# Mutating a minibinder against the phosphocarrier protein HPr

The target is the bacterial phosphocarrier protein HPr.

Target sequence: MAVIERDAQIVNPLGMHVRPGAEFVKVANKFQSAIEVHKDGVVVNGKSILGMMTLAAECGSSIHIKTDGDDAEQAMAALLELVAAGFHEMHLKPQAKEKEDA

Starting binder sequence: SLARILLIIAQVRTFLGKAEPVLKYPEVKDQYEKVRKLLDYFIENAMGMSDEEVQEMVDKFDVLNMKLIALIYEKEAIDANN

Folding the sequences together gives this model.
Amino acid sequence: MAVIERDAQIVNPLGMHVRPGAEFVKVANKFQSAIEVHKDGVVVNGKSILGMMTLAAECGSSIHIKTDGDDAEQAMAALLELVAAGFHEMHLKPQAKEKEDA
Amino acid sequence: SLARILLIIAQVRTFLGKAEPVLKYPEVKDQYEKVRKLLDYFIENAMGMSDEEVQEMVDKFDVLNMKLIALIYEKEAIDANN
């Protein structure tokens, strides 16, 4: 049984919106380990989509992931791989806020 | 707390809103209705719930919302490819 903690940077242009949060939870649910995600003093259950939506981590920000259980190392590796892949959304771009004419 | 209850309601409404462009698919509509009915129950009863009971509702929403989100993105991908 292990407790693993790692930081990960959000690299997809849209950040941690509903779809990346759902992908994170989908991966997290494959493992028996407890999973927590921390950002800016907020701690959420990594297996809760409502929890993950609370973080709303933007591109370029960091999250802190903690896995705890018999498969904690495998869970961490899978989650870090997903985050590093930008939740498979590296091709999606934020809607550019049109510059208002002065 | 009231703040937590209002946040949960707003988050669930966000999921329901995301389903609107793909409600034409029966499986999306069916799952949308399951989420909407649980939300209606939560709105009616949440002020009388303990913190543990609210957490149980969050757990139920999490199950239903994950299925709804998966359906939404599956059908959006179908629409984008047609």

All structures and mutational effects described here come from computation, not from experiment.

## Design 1: F15D/D62A

With F15D/D62A in place, predicted binding falls sharply. In the starting binder, Phe15 on helix 1 lies against the target's Val18, Ile49, Leu50 and Met53. Asp62 on helix 3 hydrogen-bonds to target Ser48 and to the backbone of Ile49 and Leu50.

The variant has no reliably modelled binding position. Placing a charge on a hydrophobic patch and deleting hydrogen bonds could both be costly, but their effects cannot be separated here. The starting sequence remains the working design.

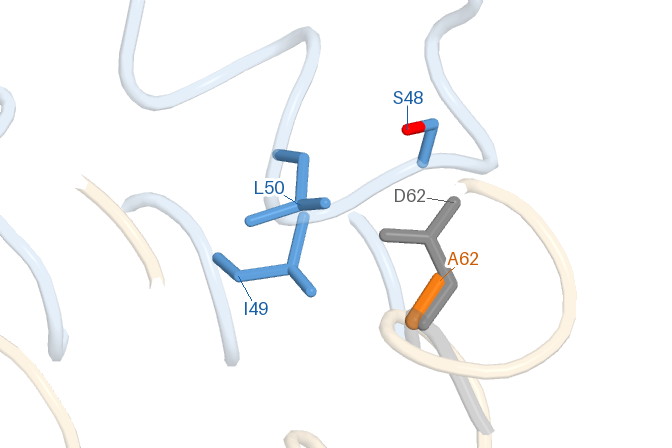
D62A laid onto the starting design's pose, with the old side chain in gray, the new one in orange, and target Ser48, Ile49 and Leu50 in blue. Dashes in these pictures mark polar contacts in a single prediction; the text counts only contacts that most of the models share.

## Design 2: M66V

Under M66V, interaction with the target is expected to be strongly disfavoured. Met66, on binder helix 3, reaches the target's Ala22, Val25 and Ile49. The valine variant cannot be placed with confidence, possibly because its short, branched side chain cannot span this surface and suits a helix less well. Met66 stays.

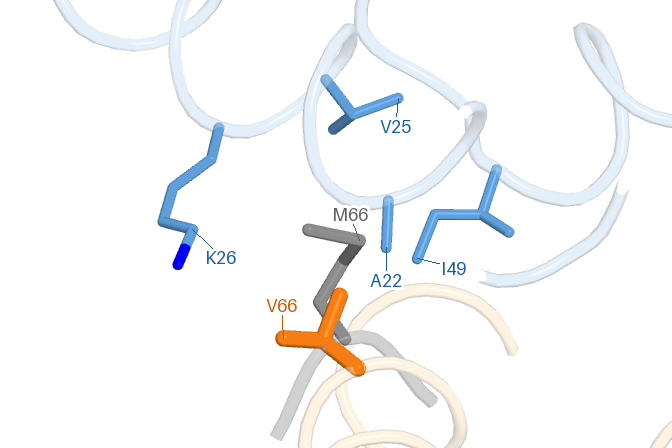
M66V beside target Ala22, Val25, Lys26 and Ile49.

## Design 3: L7Q/K18M

The L7Q/K18M variant, set against the working design, is a stronger predicted binder. Both helix 1 positions keep their partners: residue 7 grazes target Thr54, and residue 18 rests on target Val18. Methionine may be the better match for valine, and it removes a positive charge near target Arg19, although neither mutation is tested alone. Both enter the working design.

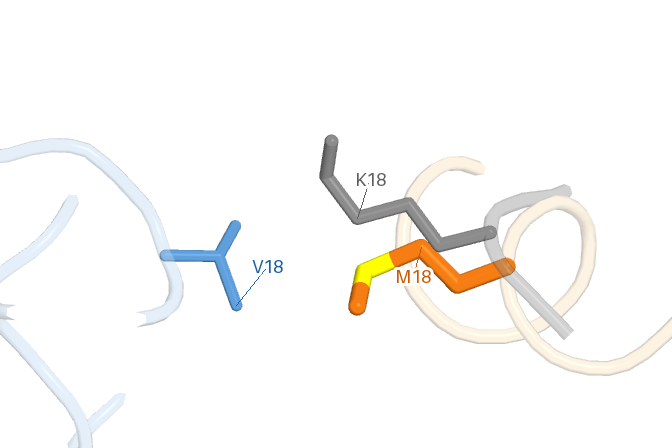
K18M next to target Val18.

## Design 4: D62Y

With D62Y in place, modelled binding drops steeply. The binder's Asp62 offers a compact carboxylate to target Ser48 and the backbone of Ile49 and Leu50, where a helix begins. Exposed backbone NH groups at such sites generally welcome a negative charge. Tyrosine is bulky and neutral, which may explain why no dependable complex emerges. Asp62 is retained.

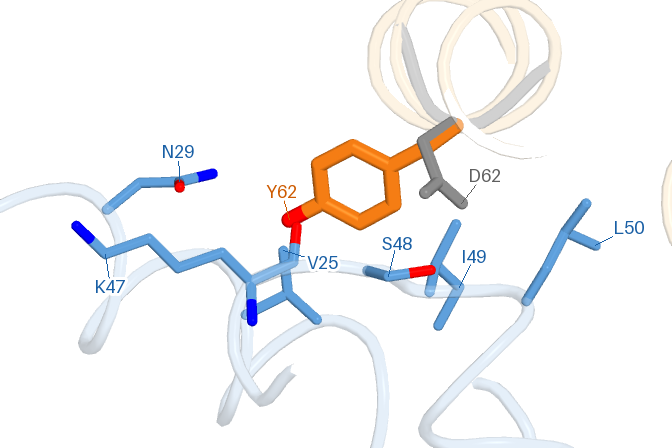
D62Y superimposed on the working design's pose, near target residues including Lys47, Ser48, Ile49 and Leu50.

## Design 5: D62R

Under D62R, interaction is predicted to be heavily disfavoured. Again, the bound arrangement is uncertain. Arginine is long, positive and a hydrogen-bond donor, so it is unlikely to replace aspartate against the backbone of target Ile49 and Leu50. Polarity alone appears insufficient, and the working design keeps Asp62.

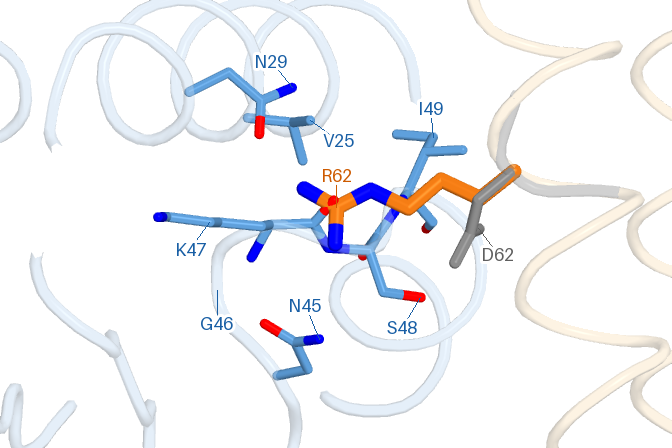
D62R laid onto the working design's pose, among target residues including Asn29, Lys47, Ser48 and Ile49.

## Design 6: Q11K

The Q11K variant is computed to be a weaker binder than the working design. Gln11, on binder helix 1, hydrogen-bonds to target Thr54 and the Leu50 backbone while lying against Leu50 and Met53. Lysine keeps only the packing with Leu50. Its charged tip cannot accept a hydrogen bond as an amide can, and the lost contacts probably account for the decline. Gln11 stays.

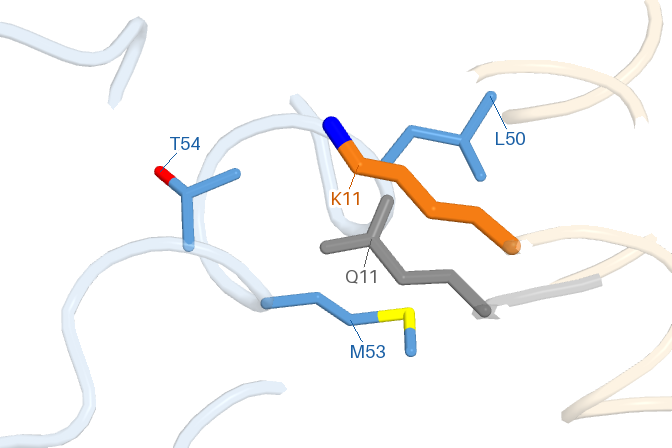
Q11K with target Leu50, Met53 and Thr54.

## Design 7: Q11R/I69V

With Q11R/I69V in place, predicted binding falls. The binder's Arg11 touches and hydrogen-bonds to target Thr54 but gives up glutamine's contacts with Leu50 and Met53. On helix 3, Ile69 only brushes target Val18, Ala22 and Ile49, and the shorter valine no longer reaches Val18. The losses at position 11 resemble those of Q11K, though either mutation may contribute. Neither is kept.

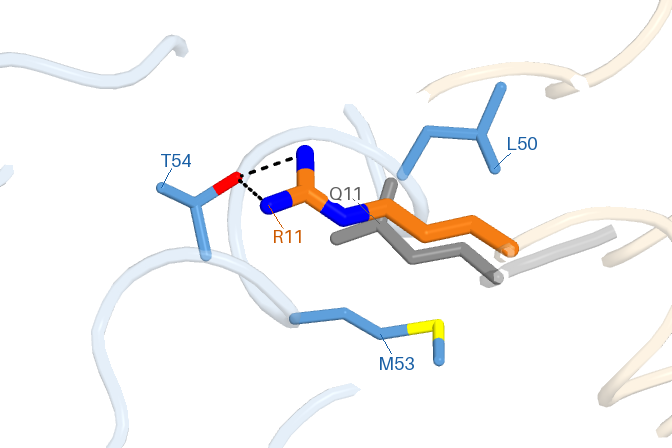
Q11R alongside target Leu50, Met53 and Thr54.

## Design 8: F15I

Under F15I, interaction with the target is expected to be strongly favoured. The binder's Phe15 contacts target Val18, Ile49, Leu50 and Met53, whereas Ile15 contacts only Met53. Meanwhile, binder Ile69 settles against target Ile49.

The contacts alone do not explain so large a gain. One possibility is that the aromatic ring crowds the interface, and a smaller hydrophobic group lets the helices seat more comfortably. F15I joins the working design.

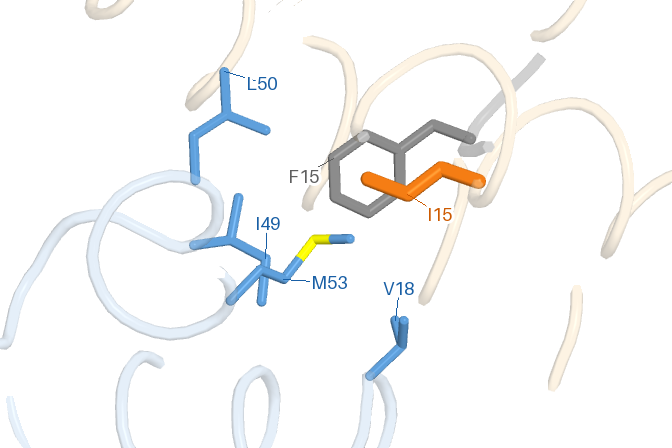
F15I facing target Val18, Ile49, Leu50 and Met53.

## Design 9: Y73E

The Y73E variant, compared with the working design, is a stronger predicted binder. Tyr73, on binder helix 3, lies against target Arg19 and hydrogen-bonds to its backbone. Glutamate instead forms salt bridges with target Arg19 and Lys26, which apparently outweigh repulsion from the target's nearby Glu23.

Other binder residues adjust: Glu76 pairs with Arg19, Met18 touches Arg19, and Met66 reaches Lys26, while Ile69 loses its packing with target Val18 and Ile49. Y73E is carried forward.

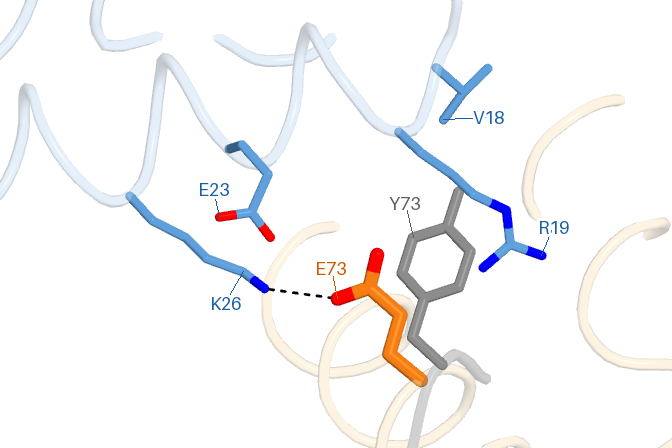
Y73E amid target Val18, Arg19, Glu23 and Lys26.

## Design 10: M18E/K24H

With M18E/K24H in place, computed binding stays about level. The binder's Met18 lies against target Val18 and Arg19; glutamate keeps the Val18 contact and forms a salt bridge with Arg19. Binder Ile15 also gains contact with Val18. Position 24, in a binder loop, has no lasting target contact with either side chain. The cost of stripping water from glutamate may offset the new attraction. The working design is unchanged.

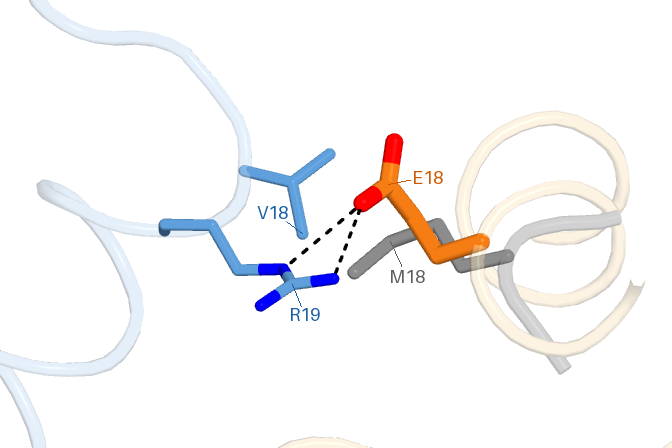
M18E beside target Val18 and Arg19.

## Design 11: M66F

Under M66F, interaction is predicted to be disfavoured. Phenylalanine preserves methionine's contacts with target Val25, Lys26 and Ile49 but loses Ala22, while binder Ile69 regains Ile49. Together with M66V, this suggests that the site prefers a long, flexible hydrophobic chain to either a short branch or a rigid ring. Met66 is retained.

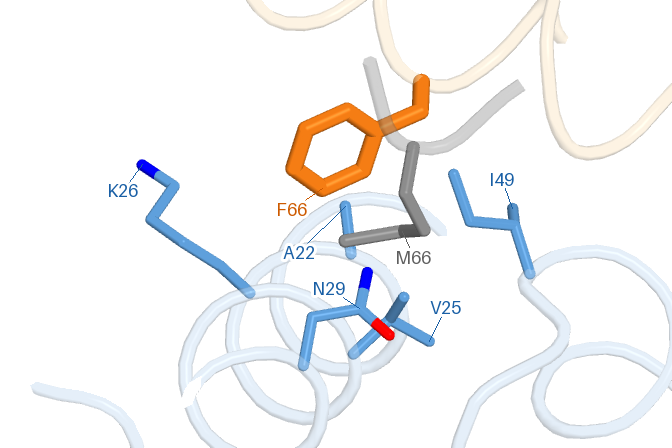
M66F with target Ala22, Val25, Lys26, Asn29 and Ile49.

## Design 12: F61S/E76D

The F61S/E76D variant, set against the working design, is modelled as a far weaker binder. On helix 3, Ser61 loses phenylalanine's contact with target Leu50, and Asp76 touches target Arg19 without glutamate's salt bridge.

The whole binder shifts. Its Val58 leaves target Leu50 and its Asp62 leaves Ser48, while its Asn65 hydrogen-bonds to the backbone of target Lys47 and Ile49 and its Leu68 meets Ile49. Either original residue may therefore help hold the binder in position. Both mutations are dropped.

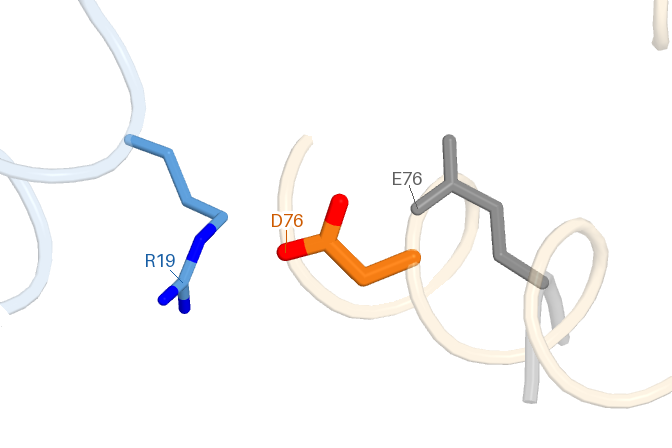
E76D next to target Arg19.

## Design 13: Q11E

With Q11E in place, predicted binding holds roughly steady. Glutamate preserves glutamine's packing against target Leu50 and Met53 and its hydrogen bond to Thr54, while the backbone hydrogen bond moves from Leu50 to Thr54. Its similar shape probably lets it fit where the longer, positive lysine and arginine fit poorly. The working design keeps Gln11.

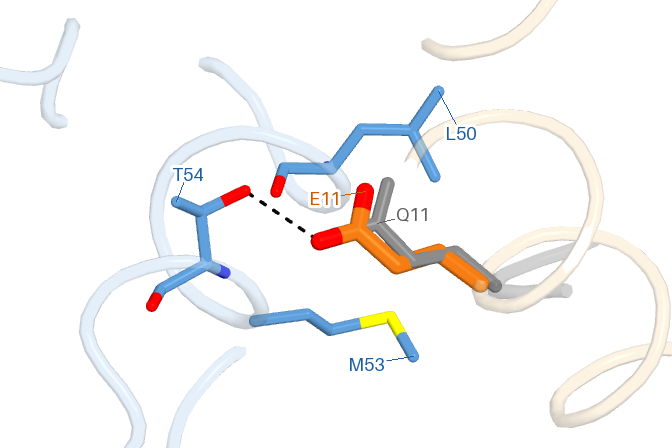
Q11E near target Leu50, Met53 and Thr54.

## Design 14: T14I/E73H

Under T14I/E73H, interaction is expected to be disfavoured. Position 14 on binder helix 1 contacts target Met53 as either threonine or isoleucine. His73, however, only skims target Arg19, forfeiting the salt bridges to Arg19 and Lys26. Binder Met18 also loses Arg19, while Ile69 gains target Ile49. Lost charge pairing is the likelier cause, though T14I is not tested separately. Neither mutation is adopted.

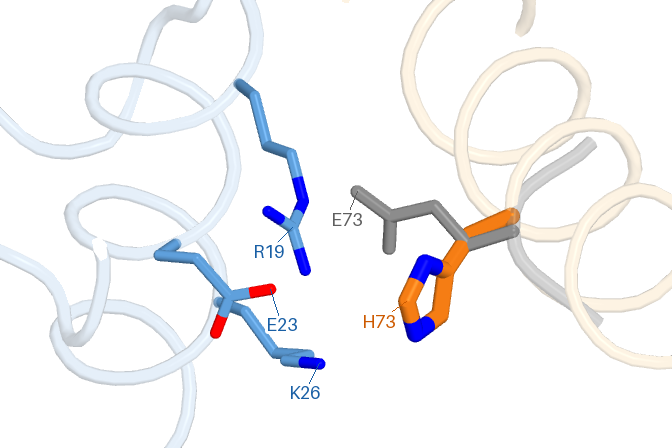
E73H facing target Arg19, Glu23 and Lys26.

## Design 15: M47R

The M47R variant is predicted to bind about as well as the working design. Position 47 lies on binder helix 2, and neither methionine nor arginine makes a persistent contact with HPr, which presumably explains why the added charge matters so little. Met47 stays.

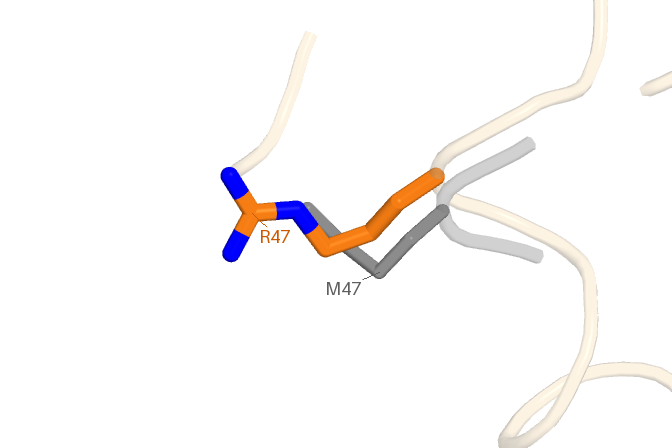
M47R, with no target residue close enough to be shown.

## Design 16: M18R/F61M

With M18R/F61M in place, modelled binding falls. The binder's Arg18 loses methionine's packing with target Val18 and Arg19 and brings a positive charge close to Arg19. Binder Met61 still touches target Leu50, and Ile69 gains target Val18 and Ile49. Repulsion would agree with the earlier gain when Lys18 is replaced, but losing the Phe61 ring could also matter. The pair is set aside.

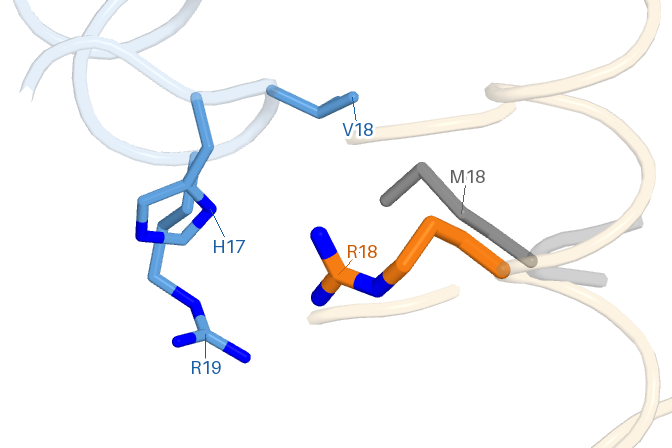
M18R beside target His17, Val18 and Arg19.

## Design 17: V12A

Under V12A, interaction is computed to be disfavoured. Val12, on binder helix 1, rests against target Leu50, which alanine no longer steadily reaches. Binder Ile69 gains contact with target Ile49, but this seems not to repay the thinner hydrophobic cover around Leu50. Val12 is retained.

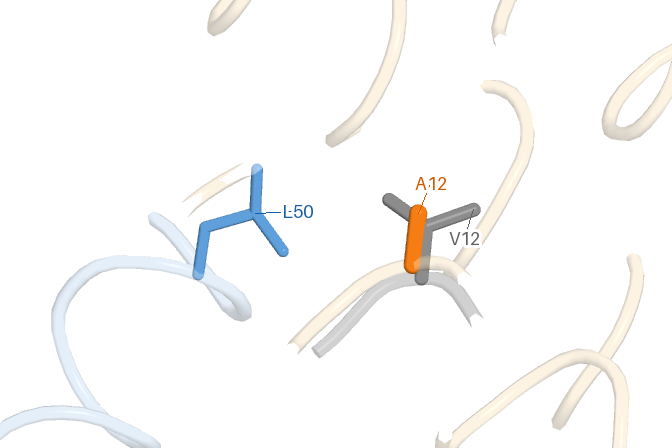
V12A next to target Leu50.

## Design 18: N65L

The N65L variant, set against the working design, is a roughly equivalent predicted binder. Asn65, on binder helix 3, lightly touches target Ile49 and Leu50, and leucine sits more fully against both. The contacts do not explain why this added packing brings no clear benefit. N65L is not carried forward.

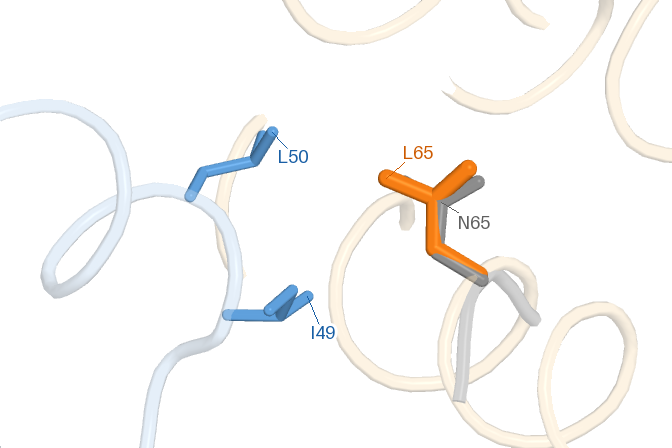
N65L alongside target Ile49 and Leu50.

## The final design: L7Q/F15I/K18M/Y73E

The best design overall carries L7Q/F15I/K18M/Y73E. It is predicted to bind far better than the starting design, and its interface is modelled with confidence.

Final binder sequence: SLARILQIIAQVRTILGMAEPVLKYPEVKDQYEKVRKLLDYFIENAMGMSDEEVQEMVDKFDVLNMKLIALIEEKEAIDANN

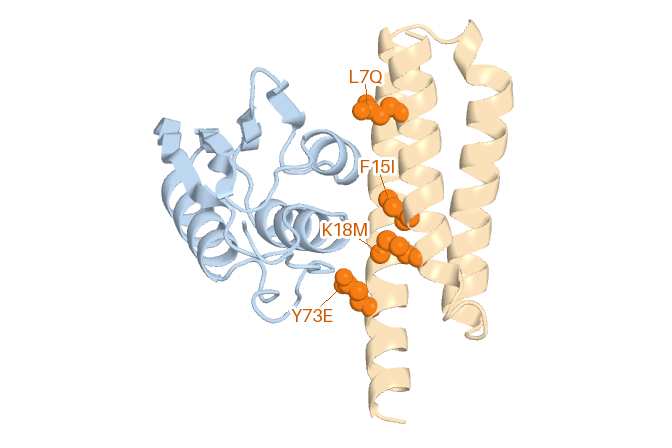
The final complex, with the target in pale blue, the binder in pale orange, and the side chains changed by L7Q/F15I/K18M/Y73E as orange spheres.

## What HPr wants from a binder

The predictions favour a closely fitted hydrophobic surface on binder helices 1 and 3. Val12, Val58 and Phe61 gather around target Leu50, while Thr14 and Ile15 meet target Met53. Shape appears to count for more than bulk: isoleucine is much preferred to phenylalanine at position 15, and methionine to valine or phenylalanine at 66.

They also favour specific polar partners. The binder's Asp62 serves target Ser48 and the adjoining backbone, and glutamine or glutamate at 11 serves target Thr54. Glutamate at 73 pairs with target Arg19 and Lys26, with binder Glu76 also engaging Arg19. Position 18 appears to accept methionine or glutamate.

The changes to avoid, on these predictions, are replacing Asp62, shortening Val12, and placing a positive charge at 11. Paired mutations suggest, less firmly, avoiding a positive charge at 18, aspartate at 15, and the loss of Phe61, Glu73 or Glu76.